# Antibody Fv variants against the bacterial RNA-binding protein KhpA

The starting design was an antibody Fv that sat across the β-strands of KhpA, reaching an adjacent acidic loop and the N-terminal helix. All structures and binding outcomes described here were computed, not measured.

Target sequence: MKSLTEYIARSLVEHPDEVDVREYRHGGRVTLELQVAKDDMGRVIGKGGRVANAIRNLLRVTAEREGLQVTLDVIEP

Starting design: VH: QVQLQQWGAGLLKPSETLSLTCAVYGGSMSNGYWSWIRQPPGKGLEWIGEINYRGGTNYNPSLKSRVTMSVDTSKNQFSLKVSSVTAADTAVYFCARHGVRRADTYVWGKGTTVTVSS VL: QSVLTQPPSASGTPGQRVSISCSGSSSNAGIDLVWWYQQLPGTAPKLLIFYNKKRPSGVPDRFSGSKSGTSASLAISGLRSEDEADYYCAARLQSTNVTVFGTGTKVTVL

In silico complex, binder last:
């Protein structure tokens, strides 16, 4: 799930070398924390959060195949 | 400006548990990743692990079986425990804010010297 | 157990350029995000470069960082006597949640 989030974020941003994803596991729950350059925040969140929610939907499908729950947090700089 | 102050026992016997605490001043822990790094005398830096404000941890795999980090957000503090210490655990231990996007928020504690006697 | 290898030493005369490499210990050990730290004797490390090549405010532009998929480099141009210190890379290992420090490089100004 970390690598999928990195791939998507790097495809959306102007500074792909500044994408930083951390993964934390606790039982059946996975939390992903995404950091991007300040001027890329709008690209990963999108209008009304639509881009971030699309990423969350893709992660949810992937996590369900592994019997896991996932949360994605986009960390403010 | 964030500042770190660290403390803990500096002299231990083999098999004891090392316990260190780092207090965060001038900022919230919710905007950071909080690390412990050690440096044996005359040697290089070794990353021990990191913790976020929710208590999520990532540890150095070579130390993971003996290391526990914790966070107390009510006190704005994070802590390190290393169990079953030996002479190889003798080092200066630093707490730090590391791995963040804002360069002006990188800060290191002054270090705590820990000696494991024979 | 992952290791980032740096040369143990590097040297130059004032005004010269010195480069320090930082690389994974195996052919498949990629690095993702790279930091560089300067450490003067008896002190905590000081950040020089973060996120591969970004320089904090107050760090002279004669310090520069670069990264490829398997290695990173710190360059010090216009070497000065005050640059005599130990230098450490730190990196996020690719596809992991693990940060590793390099073995360290002592820079000597001749």
């Amino acid at each position: 799930m970390k690598s999928l989030t990195e791939y998507i974020a790097r495809s959306l941003v102007e500074h792909p070398d500044e994408v930083d994803v951390r993964e934390y596991r606790h039982g059946g729950r996975v939390t992903l924390e995404l950091q991007v350059a300040k001027d890329d925040m709008g690209r990963v969140i999108g209008k009304g959060g639509r881009v971030a929610n699309a990423i969350r939907n893709l992660l949810r499908v992937t996590a369900e195949r592994e019997g896991l729950q996932v949360t994605l947090d986009v960390i403010e700089p | 400006q964030v500042q770190l102050q660290q403390w803990g026992a500096g002299l231990l016997k083999p098999s004891e548990t090392l316990s260190l605490t780092c207090a965060v001043y001038g900022g919230s822990m919710s905007n950071g990743y909080w690390s412990w790094i050690r440096q044996p005398p005359g040697k290089g830096l070794e990353w021990i692990g990191e913790i976020n404000y929710r208590g999520g941890t990532n540890y150095n795999p070579s130390l993971k079986s003996r290391v526990t980090m914790s966070v107390d957000t009510s006190k704005n503090q994070f802590s390190l425990k290393v169990s079953s210490v030996t002479a190889a655990d003798t080092a200066v231990y630093f707490c730090a804010r590391h791995g963040v996007r804002r360069a002006d928020t990188y800060v290191w504690g002054k270090g705590t010297t820990v000696t494991v006697s024979s | 157990q992952s290791v980032l290898t740096q040369p143990p030493s590097a040297s130059g005369t004032p005004g010269q350029r010195v480069s320090i490499s930082c690389s994974g210990s195996s052919s498949n050990a990629g690095i993702d995000l790279v930091w560089w730290y300067q450490q003067l004797p008896g002190t905590a490390p000081k950040l020089l470069i973060f996120y591969n090549k970004k320089r904090p405010s107050g760090v002279p532009d004669r310090f520069s960082g670069s990264k490829s998929g398997t290695s990173a480099s710190l360059a010090i141009s216009g070497l000065r006597s005050e640059d005599e210190a130990d230098y450490y890379c730190a990196a996020r290992l690719q596809s992991t949640n693990v940060t590793v420090f390099g073995t360290g490089t002592k820079v000597t100004v001749l």

Numbering is sequential along each chain rather than by an antibody scheme. Binder residues carry VH or VL, and residues without a chain label belong to the target.

VH covered the strand residues Arg22, Tyr24, Glu33, Gln35 and Asp73, with CDR-H3 extending to Pro77. VL met the acidic stretch of Asp17, Glu18 and Asp20, and reached Lys2 and Arg10 on the helix. Each design was made from and compared with the incumbent, the best design up to that point.

## 1. VH G99D

VH G99D was predicted to be strongly deleterious. The glycine backbone in CDR-H3 had hydrogen-bonded to Arg22 and Gln35, whereas aspartate only grazed Gln35. Nearby VH residues picked up contacts with Gln35, but VL Tyr51 lost its hold on Asp20, suggesting that the added side chain disturbed the fit of both chains.

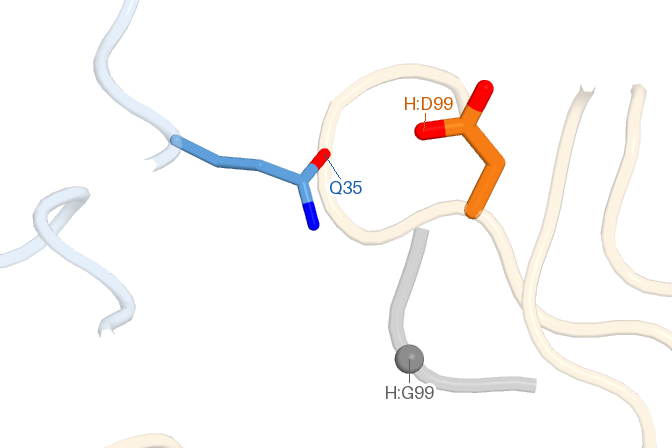
VH G99D beside target Gln35, with the old binder laid onto the new pose, the old side chain gray, the new one orange and the target blue. Each close-up shows one of several predicted models, with close polar atoms joined by dashes; the text follows the consensus of the predictions, so the two can differ.

## 2. VL D32E, Y51S and R92L

With VL D32E, Y51S and R92L, predicted binding was far weaker. Originally, VL Asp32 paired with Arg10, VL Tyr51 hydrogen-bonded to Asp20 and Gln35, and VL Arg92 formed a salt bridge with Asp20. The variant could not be placed reliably. Stripping partners from Asp20 was a plausible cause, though the replacements were not tested separately.

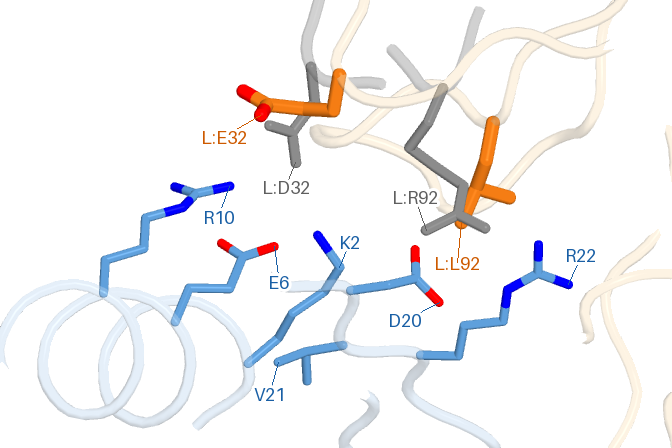
VL R92L and D32E with target Lys2, Glu6, Arg10, Asp20, Val21 and Arg22.

## 3. VL Y51Q

VL Y51Q ranked far worse. The CDR-L2 tyrosine had rested against Glu18 and Asp20 while hydrogen-bonding to Asp20 and Gln35. No dependable pose emerged with glutamine, which can form hydrogen bonds but probably could not replace the packing of a flat, rigid ring.

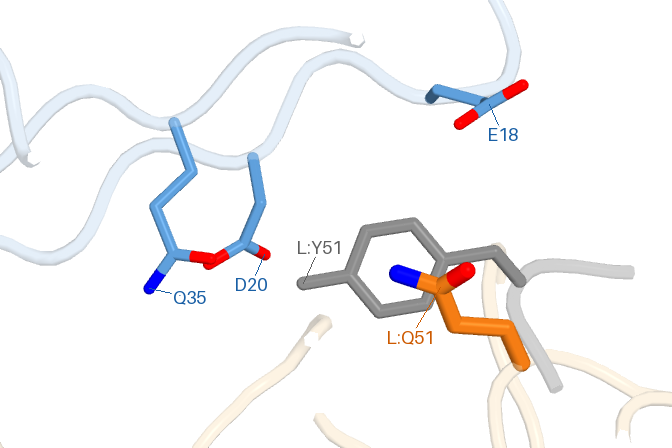
VL Y51Q with target Glu18, Asp20 and Gln35.

## 4. VH G99N

VH G99N was expected to hurt considerably. Like aspartate, asparagine lost the backbone hydrogen bonds to Arg22 and Gln35 and kept only marginal contact with Gln35. Since it is uncharged, the shared problem was probably side-chain bulk or the loss of glycine's backbone freedom.

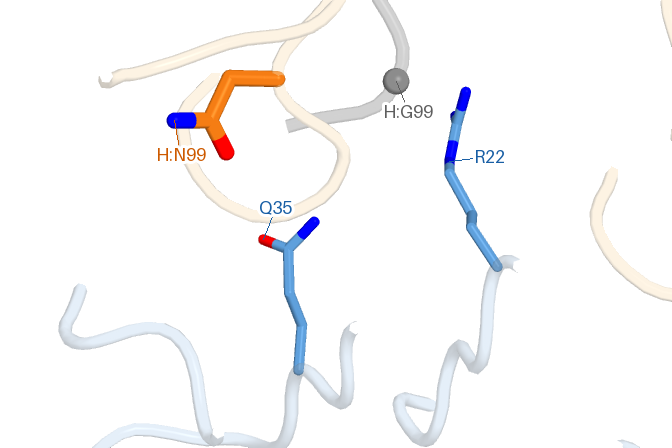
VH G99N with target Arg22 and Gln35.

## 5. VH N58S

VH N58S was predicted to bind better and became the incumbent. The CDR-H2 asparagine had leaned on Tyr24, while the shorter serine made no persistent target contact. Elsewhere, VH Arg101 gained a backbone hydrogen bond to Gln35, and VL Asn97 shifted its packing from Glu23 to Arg22. The benefit may therefore have come indirectly, from a resettling of the interface.

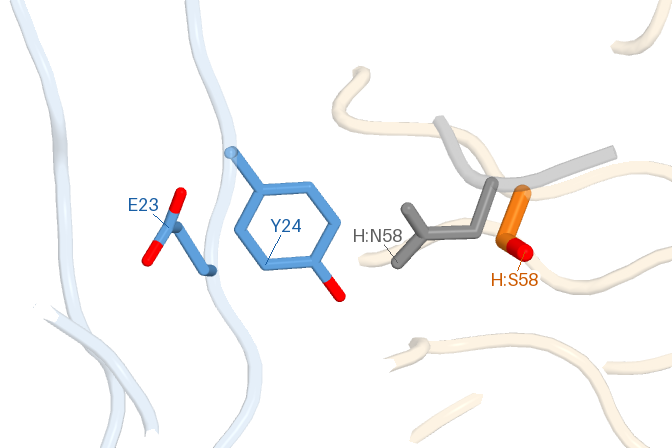
VH N58S with target Glu23 and Tyr24.

## 6. VL L33N

Predicted binding was much weaker after VL L33N. The CDR-L1 leucine had packed against Asp20, but asparagine merely brushed Asp17, Val19 and Asp20. Among more distant changes, VH Arg101 lost its backbone bond to Gln35 and VH Arg102 left Pro77. Leucine's nonpolar bulk seemed to help seat the Fv, even on this acidic surface.

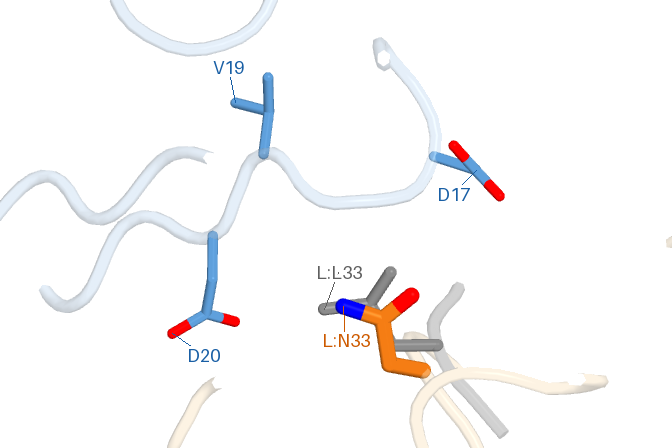
VL L33N with target Asp17, Val19 and Asp20.

## 7. VL S95Q

VL S95Q was predicted to be neutral and was not kept. Both serine and glutamine only skimmed Lys2 and Ser3, consistent with a CDR-L3 position at the rim, where a longer polar side chain found nothing more to hold.

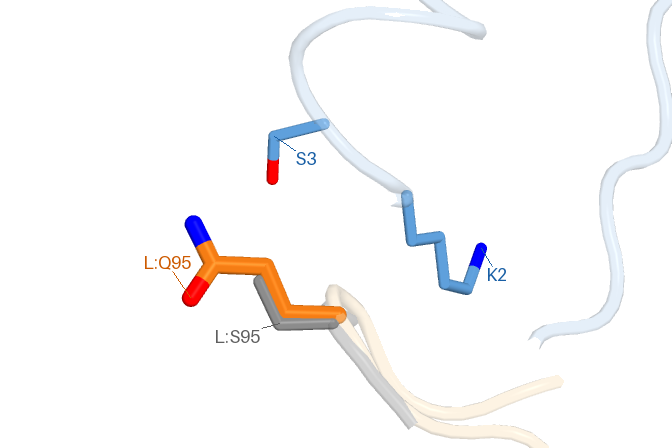
VL S95Q with target Lys2 and Ser3.

## 8. VH N52M with VL N52A and S95Y

The combination of VH N52M, VL N52A and VL S95Y ranked far worse. VH Met52 packed against Tyr24 and Thr31 but lacked the asparagine's hydrogen bond to Glu33. VL Ala52 gave up a faint contact with Asp17, and VL Tyr95 stayed peripheral. VH Gly99 also lost its bond to Gln35. The missing hydrogen bonds may have mattered, but no single replacement could be blamed.

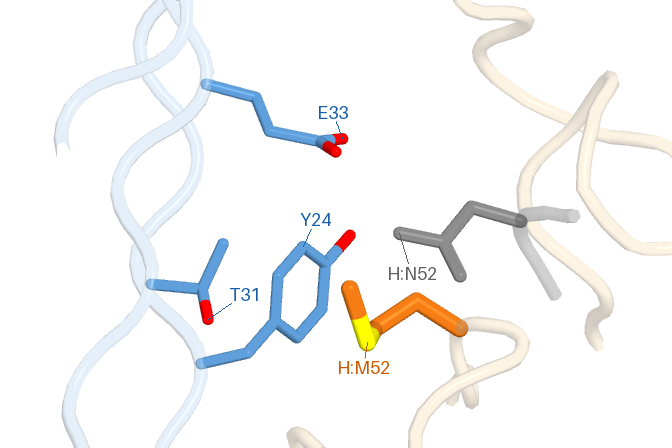
VH N52M with target Tyr24, Thr31 and Glu33.

## 9. VH N52H with VL Y51F and S95G

Together, VH N52H, VL Y51F and VL S95G were predicted to be strongly deleterious. VH His52 preserved the contacts with Tyr24 and Glu33, and VL Gly95 remained at the rim. VL Phe51 still lay against Asp20, but lost the packing on Glu18 and the hydrogen bonds to Asp20 and Gln35. This implicated the tyrosine hydroxyl without isolating its effect.

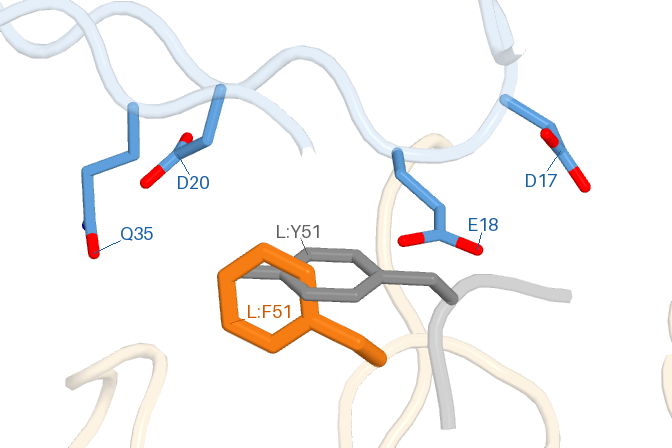
VL Y51F with target Asp17, Glu18, Asp20 and Gln35.

## 10. VL Y51N

VL Y51N was predicted to bind far worse, and its position on the target was uncertain. Asparagine was probably too short to reproduce tyrosine's packing on Glu18 and Asp20 or its hydrogen bonds. As with glutamine, polarity alone appeared insufficient.

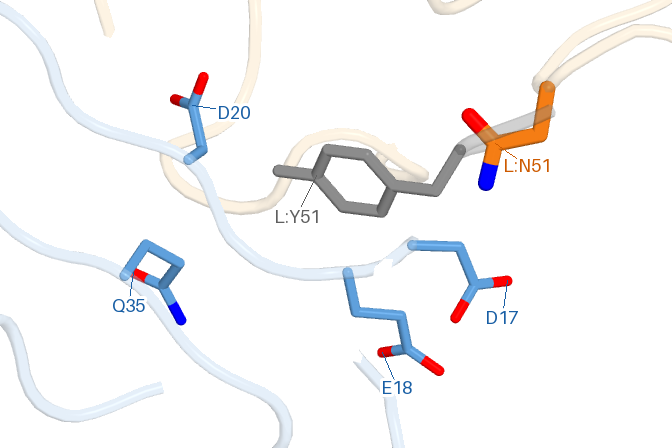
VL Y51N with target Asp17, Glu18, Asp20 and Gln35.

## 11. VH N31D and G56F with VL S95G

The design with VH N31D, VH G56F and VL S95G ranked better, and all three replacements were carried forward. Where glycine had scarcely reached Tyr24, VH Phe56 packed against Tyr24, His26 and Thr31. In CDR-H1, VH Asp31 dropped faint contacts with Glu76 and Pro77, while VL Gly95 changed little. Elsewhere, VL Asn52 engaged Asp17, and CDR-H3 lost backbone bonds to Arg22 and Gln35. Covering the partly aromatic strand patch with a ring was the likeliest source of the gain, though it was not tested alone.

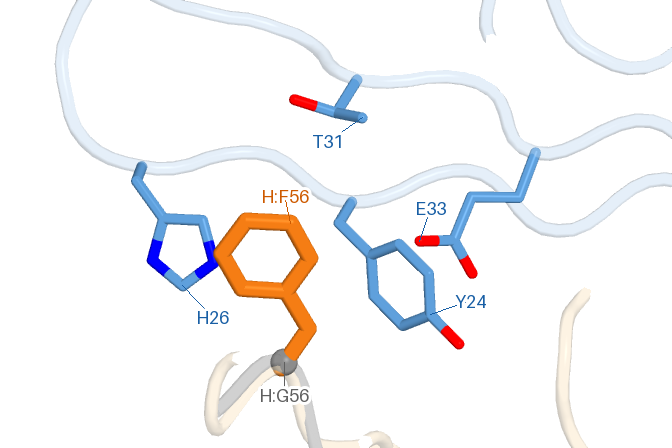
VH G56F with target Tyr24, His26, Thr31 and Glu33.

## 12. VH R54Y and F56Y with VL N97Y

VH R54Y, VH F56Y and VL N97Y were together expected to hurt badly. No trustworthy pose was obtained. Tyrosine could not reproduce the salt bridges of VH Arg54 with Glu33 and Asp73, and may have been too large where VL Asn97 bonded to the Glu23 backbone. The effect of adding a hydroxyl to VH Phe56 remained unknown.

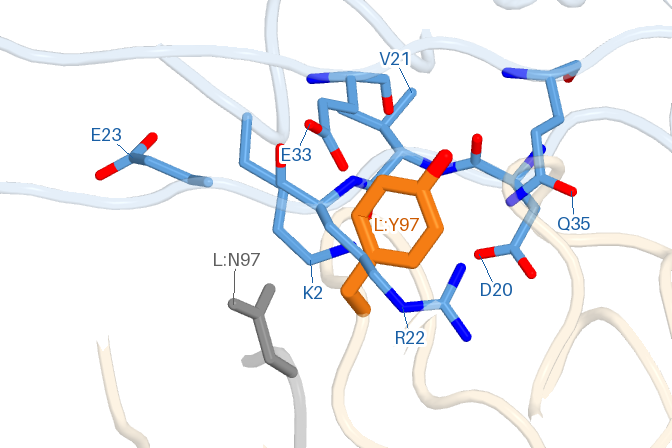
VL N97Y, laid onto the earlier design's pose, with target residues including Lys2, Arg22 and Glu23.

## 13. VH E50Q

VH E50Q made predicted binding far weaker. The CDR-H2 glutamate had packed against Arg22 and formed a salt bridge with it, and the variant had no well-defined placement. Glutamine is nearly the same size, so the negative charge was probably what mattered.

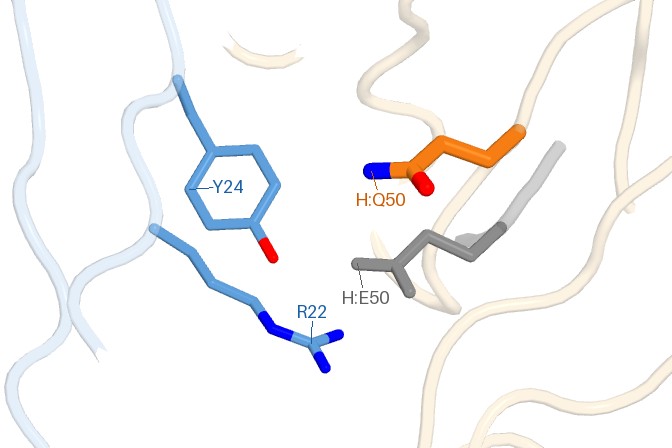
VH E50Q with target Arg22 and Tyr24.

## 14. VL N97F

VL N97F ranked far worse than the incumbent. The CDR-L3 asparagine had tucked against Arg22 and hydrogen-bonded to the Glu23 backbone. A phenyl ring cannot make that bond and may have crowded the strand, although the modelled complex was too uncertain to show this.

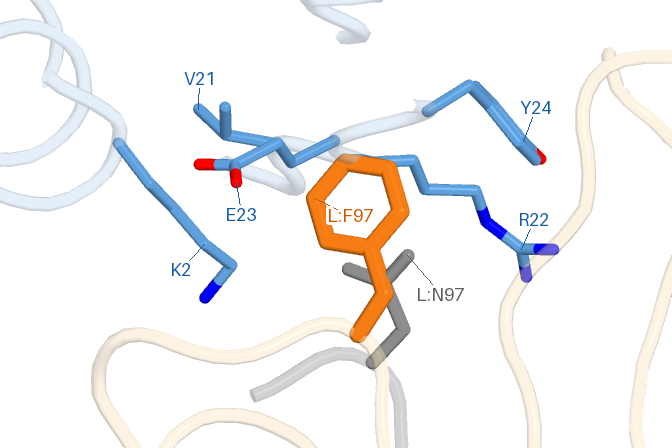
VL N97F with target Lys2 and Val21 through Tyr24.

## 15. VH R101Y

VH R101Y left predicted binding about the same, so the incumbent stayed. VH Arg101, which had paired with Glu18 in the starting design, by now lay against Glu76 and Pro77 and bonded to the Ile75 backbone. Tyrosine kept these contacts and added Ala37, Lys38 and Met41. The contacts did not explain why this broader footprint brought no gain.

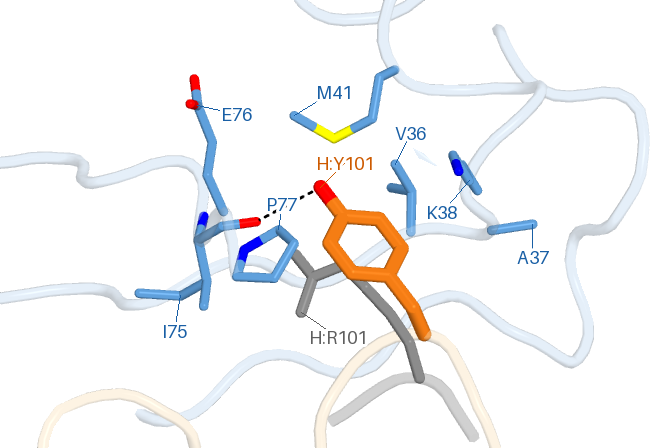
VH R101Y with target residues including Ala37, Lys38, Met41 and Ile75 through Pro77.

## 16. VH E50T and R54G with VL Y51E

The design carrying VH E50T, VH R54G and VL Y51E was predicted to bind much worse. It removed the side chains that formed salt bridges with Arg22, Glu33 and Asp73, and put a negative charge where tyrosine had faced Glu18 and Asp20. Any of these could have contributed, and no reliable pose was available to distinguish them.

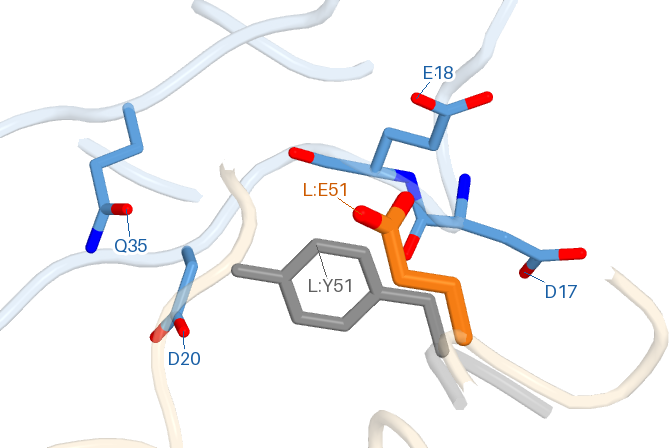
VL Y51E, laid onto the earlier design's pose, with target Asp17, Glu18, Asp20 and Gln35.

## 17. VH R101V

VH R101V was predicted to be beneficial and was kept. Instead of reaching the target's C-terminal residues as arginine had, valine packed against Gln35 and Val36 and made a backbone hydrogen bond to Gln35. VH Gly99 regained its bond to Arg22, and VH Tyr33 added packing on Gln35. The compact, β-branched side chain apparently let CDR-H3 settle along the strand better than arginine or tyrosine did.

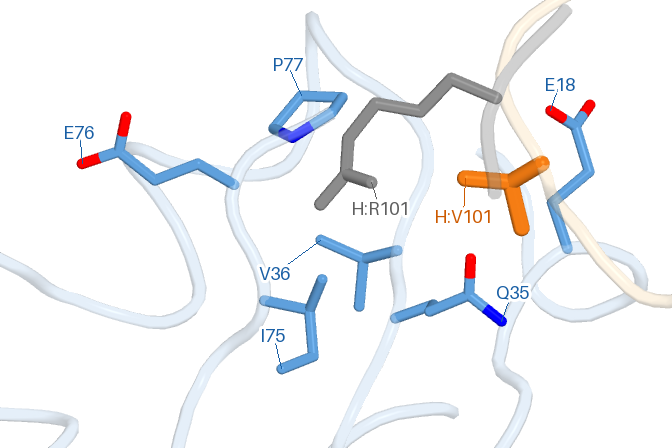
VH R101V with target Glu18, Gln35, Val36 and Ile75 through Pro77.

## 18. VH R54S and G99D with VL N97D

Combining VH R54S, VH G99D and VL N97D was predicted to be highly deleterious, and the binding mode was unresolved. Serine removed the charge facing Glu33 and Asp73, while VL Asp97 put an acid where an amide had bonded to the Glu23 backbone. VH G99D had already ranked far worse alone in design 1 and might have been sufficient here.

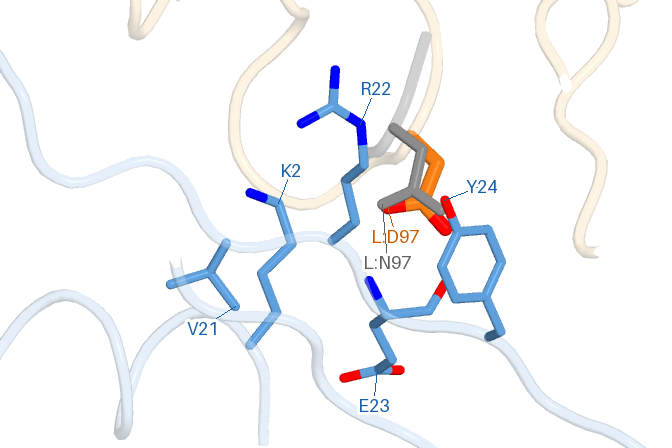
VL N97D, laid onto the earlier design's pose, with target Lys2 and Val21 through Tyr24.

## The final design and what KhpA favors

Design 17 was the best overall and ranked far better than the start. It carried VH N31D, G56F, N58S and R101V, together with VL S95G.

Final design: VH: QVQLQQWGAGLLKPSETLSLTCAVYGGSMSDGYWSWIRQPPGKGLEWIGEINYRGFTSYNPSLKSRVTMSVDTSKNQFSLKVSSVTAADTAVYFCARHGVVRADTYVWGKGTTVTVSS VL: QSVLTQPPSASGTPGQRVSISCSGSSSNAGIDLVWWYQQLPGTAPKLLIFYNKKRPSGVPDRFSGSKSGTSASLAISGLRSEDEADYYCAARLQGTNVTVFGTGTKVTVL

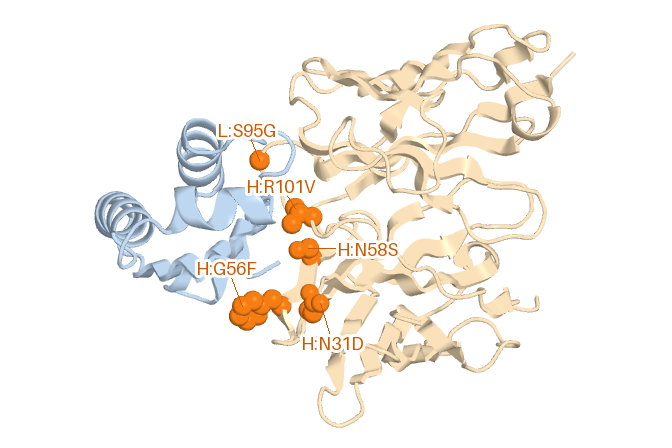
The final complex, with KhpA pale blue, the Fv pale orange and side chains that differ from the start as orange spheres.

The predictions favored matched charges and hydrogen bonds across the strands: VH Glu50 opposite Arg22, VH Arg54 opposite Glu33 and Asp73, and VH Tyr33 and VH Asn52 bonded to Glu33. Of these, only VH Glu50 was tested alone. At the acidic stretch, they favored a ring with a hydroxyl at VL Tyr51 and nonpolar packing from VL Leu33, with VL Lys53, VL Lys54 and VL Arg92 supplying salt bridges.

Close to the strands, compact residues were preferred: VH Gly99, VH Val101, VH Ser58 and the amide of VL Asn97. Aromatic bulk appeared to suit VH position 56, over Tyr24, His26 and Thr31, while VL position 95 seemed tolerant. The predictions argued against adding a side chain at VH Gly99, neutralizing VH Glu50, exchanging VL Tyr51 or VL Leu33 for small polar residues, or putting a ring in place of VL Asn97.